Interviewer: The target is the CRE-CDH-12 protein from Burkholderiales, possibly just one domain of it. Its sequence is: MLESEIWESGSHRSVDRLLPDGRRLAFCEVYSGALDSLEQANAVQHLIAAAPDLLGALRIVVTDTAGEARAQALRAIAKATGARP

The starting design, a 94-residue minibinder, is: MSEKEYEAYVASVESGIEDLEELVAEAKEELEDNPEDVEEAKLQFNMKLAAVEDDYRQILKYDPDFDVESQLEAAEEKYETVFKKAEEKLAEQQ

Here is the predicted structure of the unmutated complex.
């Protein structure tokens, strides 16, 4: 489950996965050349590293959410998980 | 590119090169006893190298005289030596 993953920002702009055995593995690096600035690249790194936590929090919040806000939350969850477009 | 943004990019490349050198040291220690981890180590190094090279390309657009090529080549040579030793160890197990 993605929301149970622990990701952290690493040095340079890596996004690292913390494994149950204590190892720390980078699984992506944010390329500044694909973005508008180095500052934006750093912001993207932090957002990606927060993704499991954001997904988990959104799943909790949606249980008490109704109407259009609920619909928007469900679409975001679907996008994050690769479910129905 | 502003002078401030240029200085930030230079600092980023310098930090990335330090990270590459740290990855070499970590791989040398890890692969001595765990040569089966060599593909994981290659992934870690190559991914960081690509990101550092991407920053380097941004700098070159603004300052074509900026040069860290020899530093990158030195890190790559050290890492290839470490990988080759690990791969030879694995081959001996067959």
């Amino acid at each position: 489950m993605l929301e149970s993953e622990i990701w952290e920002s690493g040095s340079h702009r890596s996004v690292d996965r913390l494994l149950p055995d204590g190892r720390r593995l980078a699984f992506c690096e944010v390329y500044s050349g694909a973005l508008d600035s180095l500052e934006q690249a750093n912001a993207v790194q932090h957002l990606i590293a927060a993704a499991p936590d954001l997904l988990g929090a959104l799943r909790i919040v949606v249980t008490d959410t109704a109407g259009e806000a609920r619909a928007q939350a469900l679409r975001a969850i679907a996008k994050a998980t690769g479910a129905r477009p | 590119m502003s002078e401030k943004e240029y200085e930030a990019y230079v600092a980023s490349v310098e930090s990335g090169i330090e990270d590459l050198e740290e990855l070499v040291a970590e791989a040398k220690e890890e692969l001595e006893d765990n040569p089966e981890d060599v593909e994981e180590a290659k992934l870690q190094f190559n991914m960081k190298l690509a990101a550092v090279e991407d920053d380097y390309r941004q700098i070159l657009k603004y300052d074509p005289d900026f040069d860290v090529e020899s530093q990158l080549e030195a890190a790559e040579e050290k890492y290839e030596t470490v990988f080759k030793k690990a791969e030879e160890k694995l081959a001996e197990q067959q």

Where do they meet?

Designer: The target offers strand residues Ser11, Ser14 and Leu25 through Glu29, loop residues His12, Arg13, Tyr31 and Ser37, and helical Ser32, Gly33 and Leu38. The binder faces them with its first two helices. All structures and binding outcomes here are computed predictions, with nothing measured.

Interviewer: What comes of giving the binder glycine in place of Ala8 and isoleucine in place of Glu40?

Designer: It ranks about the same, so the starting design remains the current lead. Position 8 grazes target Leu38 either way. In helix 2, Ile40 gives up glutamate's salt bridge to target Arg23 and its contact with Leu25, suggesting that neither is essential.

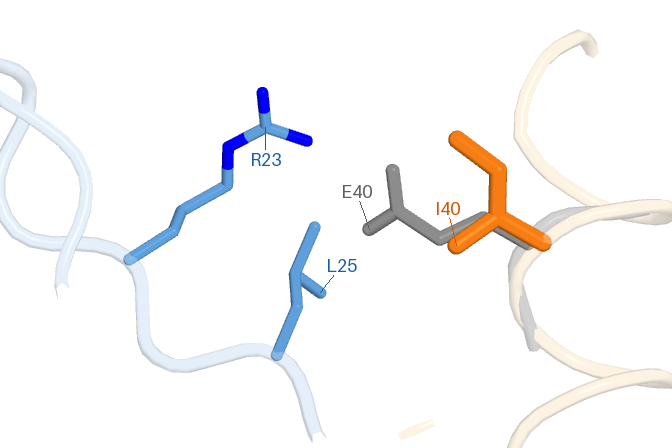
Isoleucine in place of Glu40 near target Arg23 and Leu25, with the old side chain gray, the new one orange and target residues blue. These views use one predicted model apiece and draw its polar contacts as dashes; the text goes by what most predictions agree on, which may be fewer bonds.

Interviewer: What about tyrosine in place of Gln44, asparagine in place of Lys48 and tryptophan in place of Ala50?

Designer: A large predicted loss, with no reliable placement of the binder. In the current lead, Gln44 hydrogen-bonds to the backbone of target Ala26, while Lys48 bonds to the backbone of Ser11 and pairs with Glu29. Ala50 only brushes Tyr31. Shorter asparagine may not reach its partners, but the changes cannot be separated.

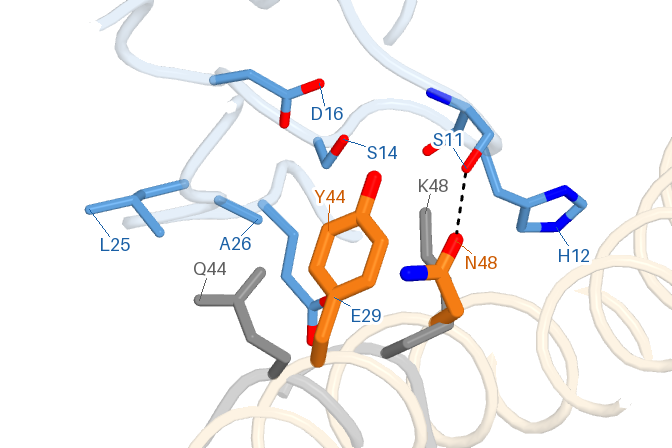
Asparagine in place of Lys48 and tyrosine in place of Gln44, with target Ser11, His12, Leu25, Ala26 and Glu29.

Interviewer: And tyrosine in place of Ala51, histidine in place of Val52 and tryptophan in place of Asp55?

Designer: That ranks far worse, and the binding arrangement is uncertain. Ala51 normally nestles against target Glu29 and Tyr31, Val52 meets His12, and Asp55 has polar partners in His12, Arg13 and Ser32. The bulky rings plausibly crowd this close-fitting face.

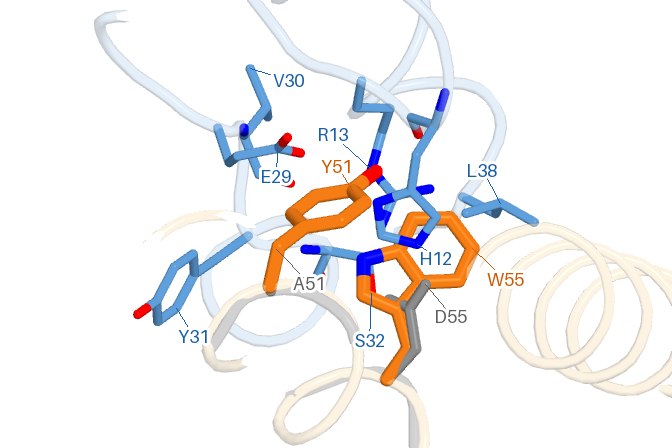
Tyrosine in place of Ala51 and tryptophan in place of Asp55, overlaid on the earlier pose beside target His12, Arg13, Glu29, Tyr31 and Ser32.

Interviewer: How does leucine in place of Met47 fare?

Designer: The modelled interaction gets weaker. Met47 lies along the target strand from Ala26 to Glu29. Leucine is also hydrophobic, though branched and less flexible, but the prediction gives no trustworthy pose to show what goes amiss.

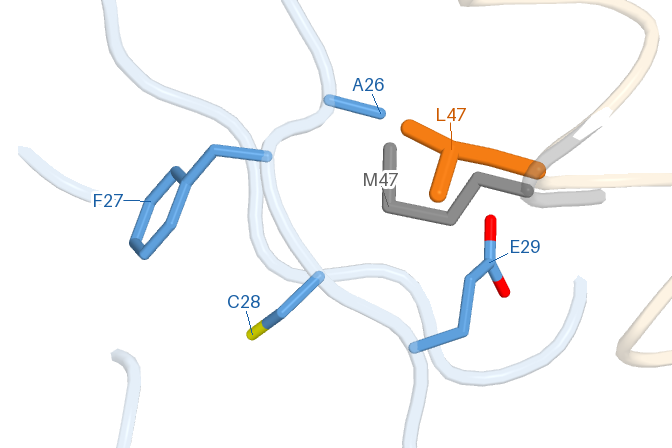
Leucine in place of Met47, with target Ala26, Phe27, Cys28 and Glu29.

Interviewer: Take aspartate in place of Ser12, proline in place of Asp19 and serine in place of Gln44.

Designer: By the model, it is much less likely to bind, and its position is unresolved. The changes disturb hydrogen bonds from Ser12 to target His12 and Arg13, from Asp19 to Ser11, and from Gln44 to Ala26. Proline may also distort helix 1.

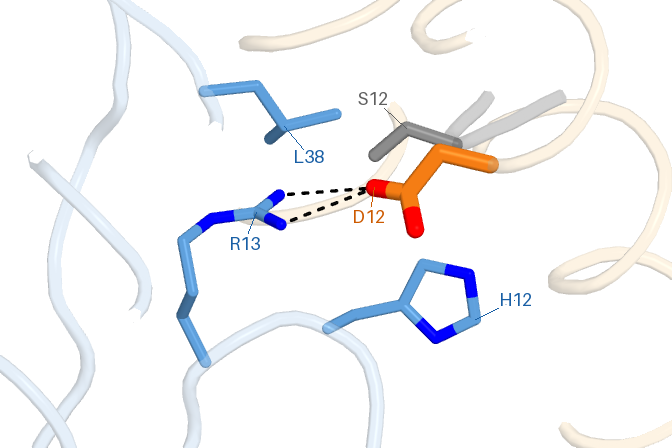
Aspartate in place of Ser12, with target His12, Arg13 and Leu38.

Interviewer: What does glutamine in place of Asp55 do?

Designer: It brings a large predicted loss, leaving no dependable pose. Asp55 forms a salt bridge with target Arg13 and hydrogen bonds with His12 and Ser32. Glutamine is longer and neutral, so this cluster probably needs aspartate's charge, its short reach, or both.

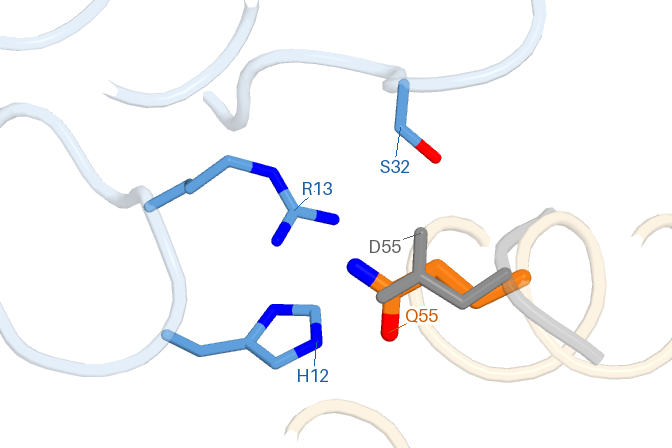
Glutamine in place of Asp55, overlaid on the earlier pose with target His12, Arg13 and Ser32.

Interviewer: And tyrosine in place of Met47?

Designer: The design ranks far worse, and the model cannot place it with confidence. Methionine can bend along the target's Ala26 to Glu29 stretch, where a rigid ring with a polar tip may not fit.

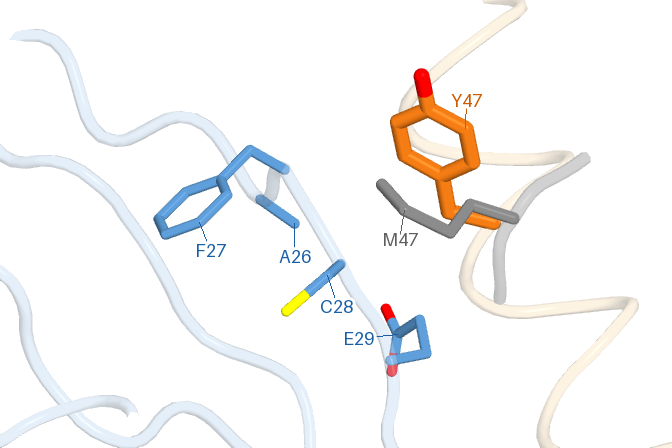
Tyrosine in place of Met47, beside target Ala26 through Glu29.

Interviewer: What happens with tyrosine in place of Glu5 and proline in place of Glu40?

Designer: The modelled interaction gets weaker. Glu5 skims target Ser37 and Leu38, and Glu40 reaches Arg23 and Leu25; neither replacement keeps a lasting contact. Binder Val52 also eases off His12. Since losing Glu40's contacts is tolerated in the isoleucine design, helix strain from proline or the change at position 5 seems likelier.

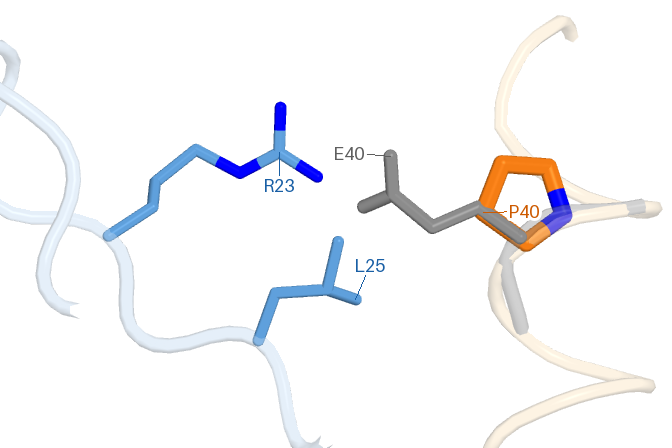
Proline in place of Glu40, with target Arg23 and Leu25.

Interviewer: How about serine in place of Ala50?

Designer: It ranks worse. Both side chains just brush target Tyr31, so the contacts do not explain it. Serine's lower preference for helices is one possibility.

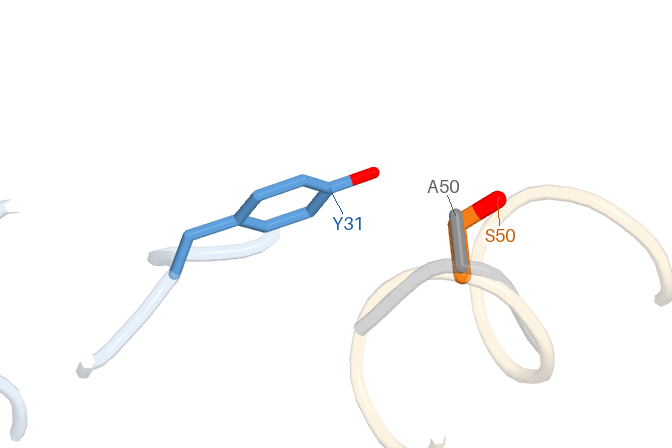
Serine in place of Ala50, beside target Tyr31.

Interviewer: And glutamate in place of Asp19?

Designer: A predicted loss. The longer acid keeps the hydrogen bond to target Ser11 and adds one to His12, and binder Gly16 and Lys48 gain bonds too. However, binder Ser12 lets go of Arg13, and Lys48 loses its salt bridge and packing with Glu29. The new bonds apparently do not repay those losses.

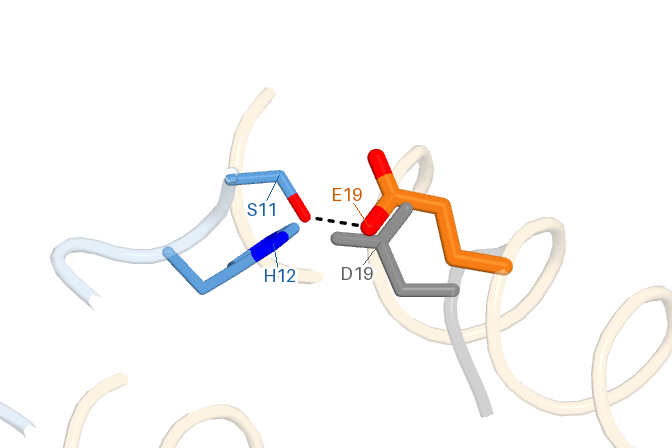
Glutamate in place of Asp19, with target Ser11 and His12.

Interviewer: What of lysine in place of Ser15 and threonine in place of Glu40?

Designer: The modelled interaction gets stronger, and this becomes the current lead. Lys15, in helix 1, reaches just to target Ser11, where serine has no consistent partner. Thr40 drops the Arg23 salt bridge and retains a light touch on Leu25. These contacts hardly explain the gain, and neither change can be credited alone.

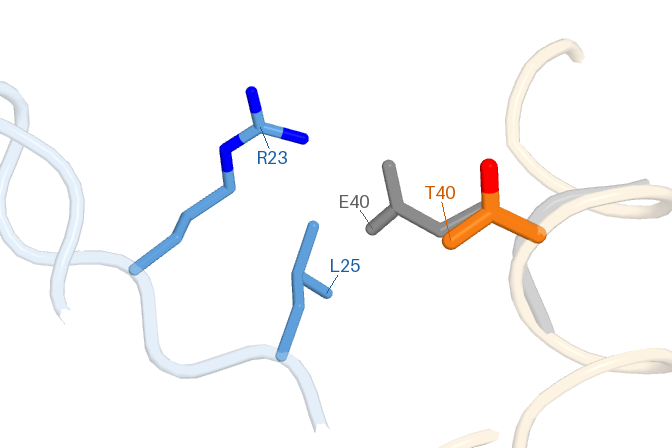
Threonine in place of Glu40, with target Arg23 and Leu25.

Interviewer: Now isoleucine in place of Val52?

Designer: That is much less likely to bind, by the model. Ile52 still rests against target His12 and adds a backbone hydrogen bond there. But binder Lys48, while gaining a bond to Ser11, loses its packing against His12 and Glu29. Even one extra carbon may disturb this crowded spot.

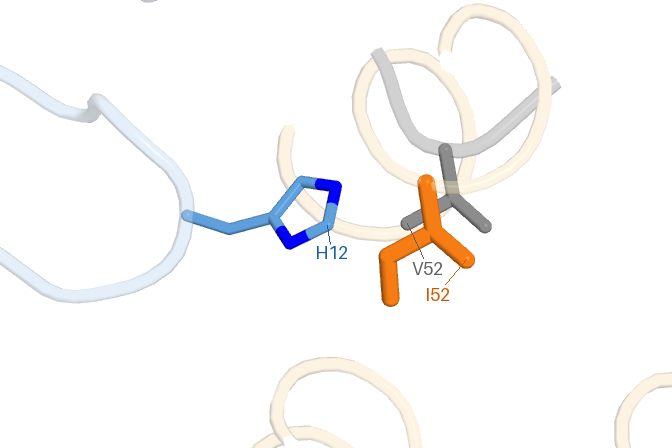
Isoleucine in place of Val52, beside target His12.

Interviewer: And isoleucine in place of Lys48?

Designer: It ranks far worse. Isoleucine keeps the contact with target His12, but cannot supply lysine's salt bridge to Glu29 or its hydrogen bond to the Ser11 backbone. Binder Ser12 also loses its bond to His12, and nearby alanines shift partners. The position seems to need a long side chain with a positive tip.

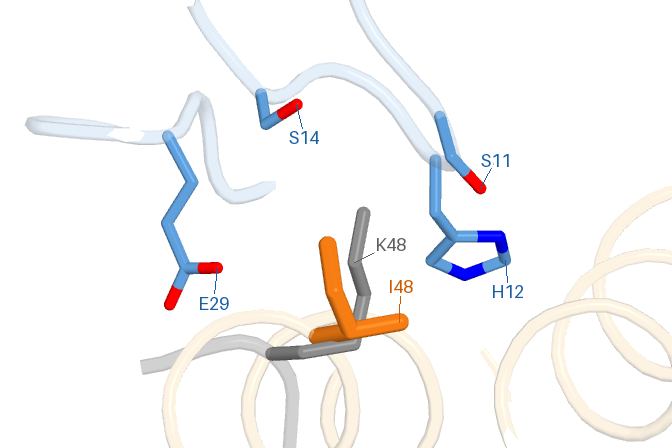
Isoleucine in place of Lys48, with target Ser11, His12, Ser14 and Glu29.

Interviewer: What follows from proline in place of Glu5?

Designer: A predicted loss. Only a faint contact with target Ser37 disappears, so proline's effect on the beginning of helix 1, or the missing charge, may matter more.

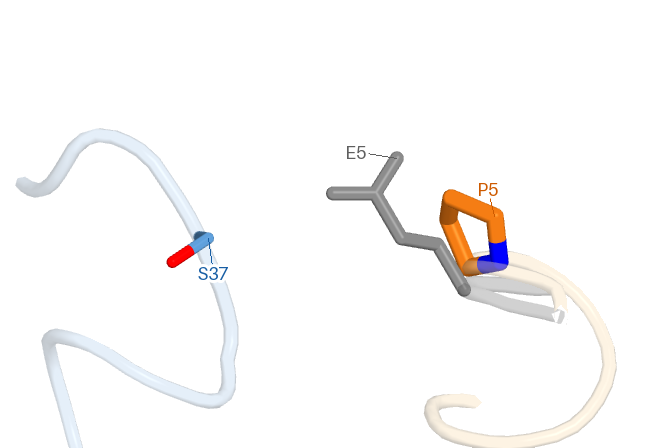
Proline in place of Glu5, with target Ser37.

Interviewer: Consider valine in place of Ala8, proline in place of Ala51 and glutamate in place of Asp55.

Designer: The modelled interaction gets far weaker, with no convincing arrangement. Ala8 only grazes target Leu38, but proline could kink helix 2 where Ala51 meets Glu29 and Tyr31. Glutamate keeps the charge facing Arg13 yet may overreach. Any of these could be responsible.

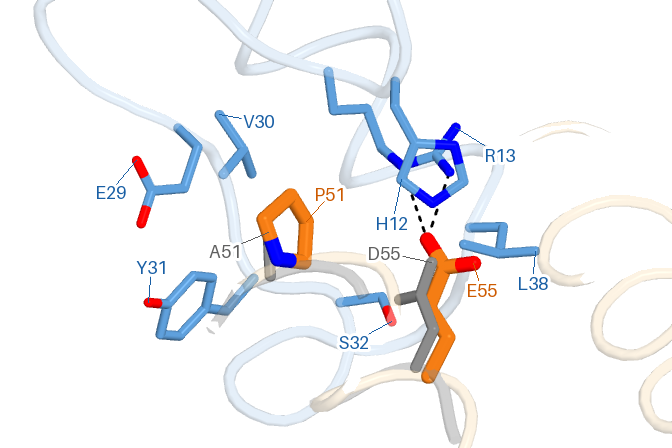
Glutamate in place of Asp55 and proline in place of Ala51, with target His12, Arg13, Glu29, Tyr31 and Ser32.

Interviewer: And leucine in place of Tyr56?

Designer: It ranks better and takes over as the current lead. Neither residue makes a sustained contact with the target, and binder Val52 actually loosens against His12. Leucine may suit helix 2 or the binder's own packing better, though that is only an inference.

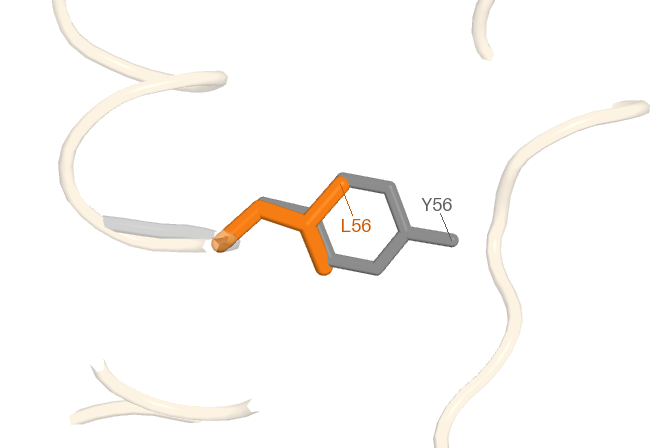
Leucine in place of Tyr56, with no target residue near enough to draw.

Interviewer: What about aspartate in place of Glu5, tryptophan in place of Lys15 and alanine in place of Val52?

Designer: A large predicted loss. Trp15 goes beyond lysine's light touch, hydrogen-bonding to target Ser11 and leaning on it and His12. Asp5 loses touch with Ser37 and Leu38, while Ala52, like valine, skims His12. Binder Lys48 again loses its packing against His12 and Glu29, which may outweigh tryptophan's additions.

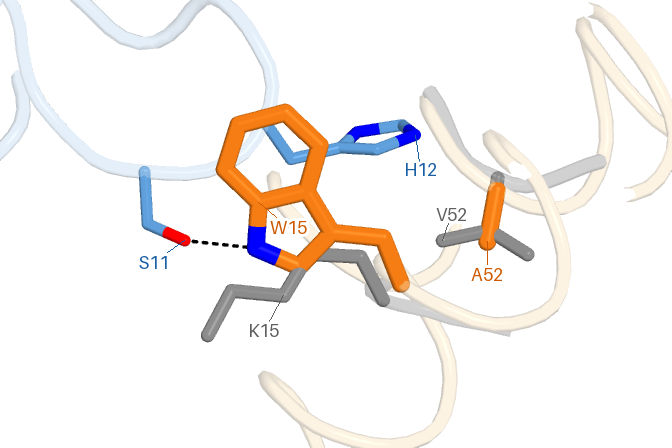
Tryptophan in place of Lys15 and alanine in place of Val52, with target Ser11 and His12.

Interviewer: How do isoleucine in place of Val13, leucine in place of Lys15 and leucine in place of Met47 fare?

Designer: The design is more likely to bind, by the model, and becomes the current lead. Leu15 trades a glancing contact with target Ser11 for a nonpolar surface against His12. Leu47 covers Ala26 through Cys28, as methionine does here, and also reaches Glu29. Position 13 stays off the target. Leu47 alone is a predicted loss in the starting design, so its effect may depend on its surroundings, or the other changes may compensate.

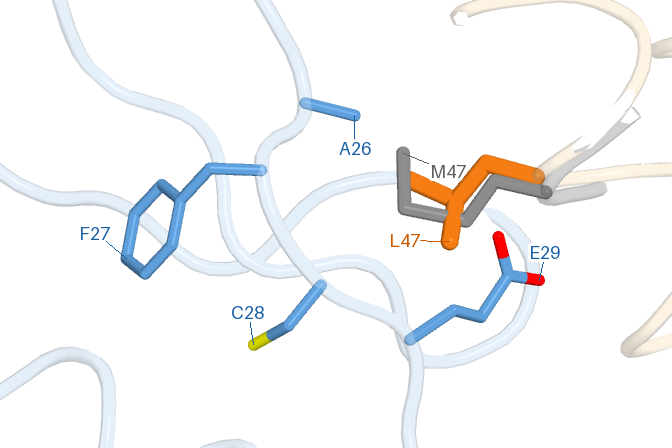
Leucine in place of Met47, along target Ala26 through Glu29.

Interviewer: And threonine in place of Glu5 with aspartate in place of Leu15?

Designer: It ranks worse, so the current lead stands. Thr5 misses target Ser37 and Leu38, and short, charged Asp15 loses leucine's contact with His12. That fits a benefit from covering His12, though position 5 could also be to blame.

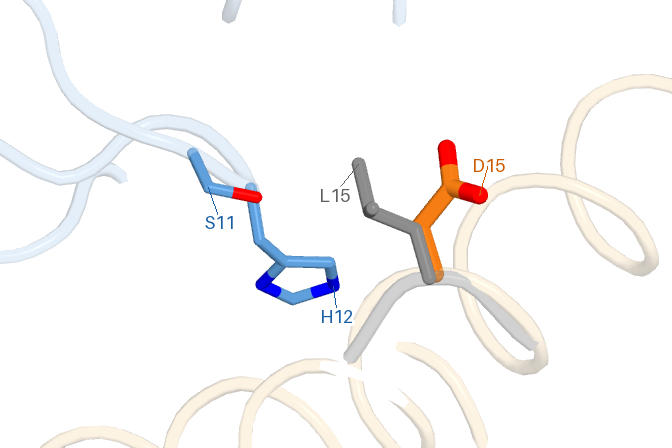
Aspartate in place of Leu15, with target Ser11 and His12.

Interviewer: Which design is best overall?

Designer: The one carrying Ile13, Leu15, Thr40, Leu47 and Leu56. It ranks far better than the start, with a confidently predicted interface. Its sequence is: MSEKEYEAYVASIELGIEDLEELVAEAKEELEDNPEDVETAKLQFNLKLAAVEDDLRQILKYDPDFDVESQLEAAEEKYETVFKKAEEKLAEQQ

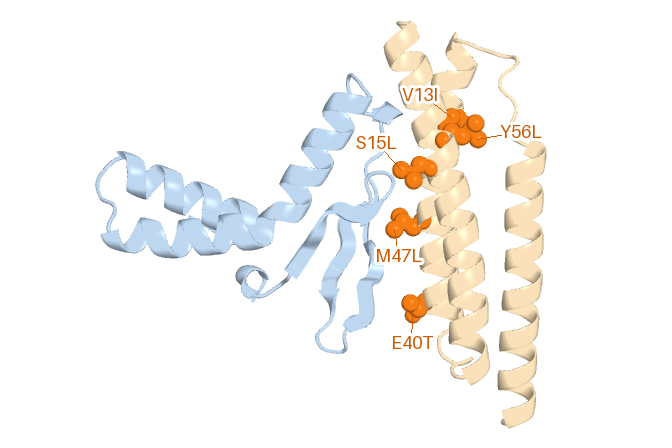
The final complex, with the target pale blue, the binder pale orange and side chains that differ from the start as orange spheres.

Interviewer: So what does this target want from a binder?

Designer: The predictions favor a precise polar fit around the target's His12 loop. The clearest cases are binder Asp55, a short acid for His12, Arg13 and Ser32, and Lys48, a long base linking Ser11 and Glu29. Binder Ser12 and Asp19 add hydrogen bonds there.

Along the target's Leu25 to Glu29 strand, they favor Gln44 for the Ala26 backbone, a nonaromatic hydrophobe at 47 and a small residue at 51. Leu15 covers His12, and leucine suits position 56 outside the interface. Binder Tyr9, Asp54 and Gln58 hold the patch around Tyr31, Ser32, Gly33 and Leu38, though their importance is untested. The salt bridge to Arg23 appears dispensable.

They disfavor bulky rings on helix 2's contact face, prolines in the helices, enlarging Val52 or lengthening Asp19. Above all, they disfavor new contacts that come at the expense of Lys48's hold on target Glu29.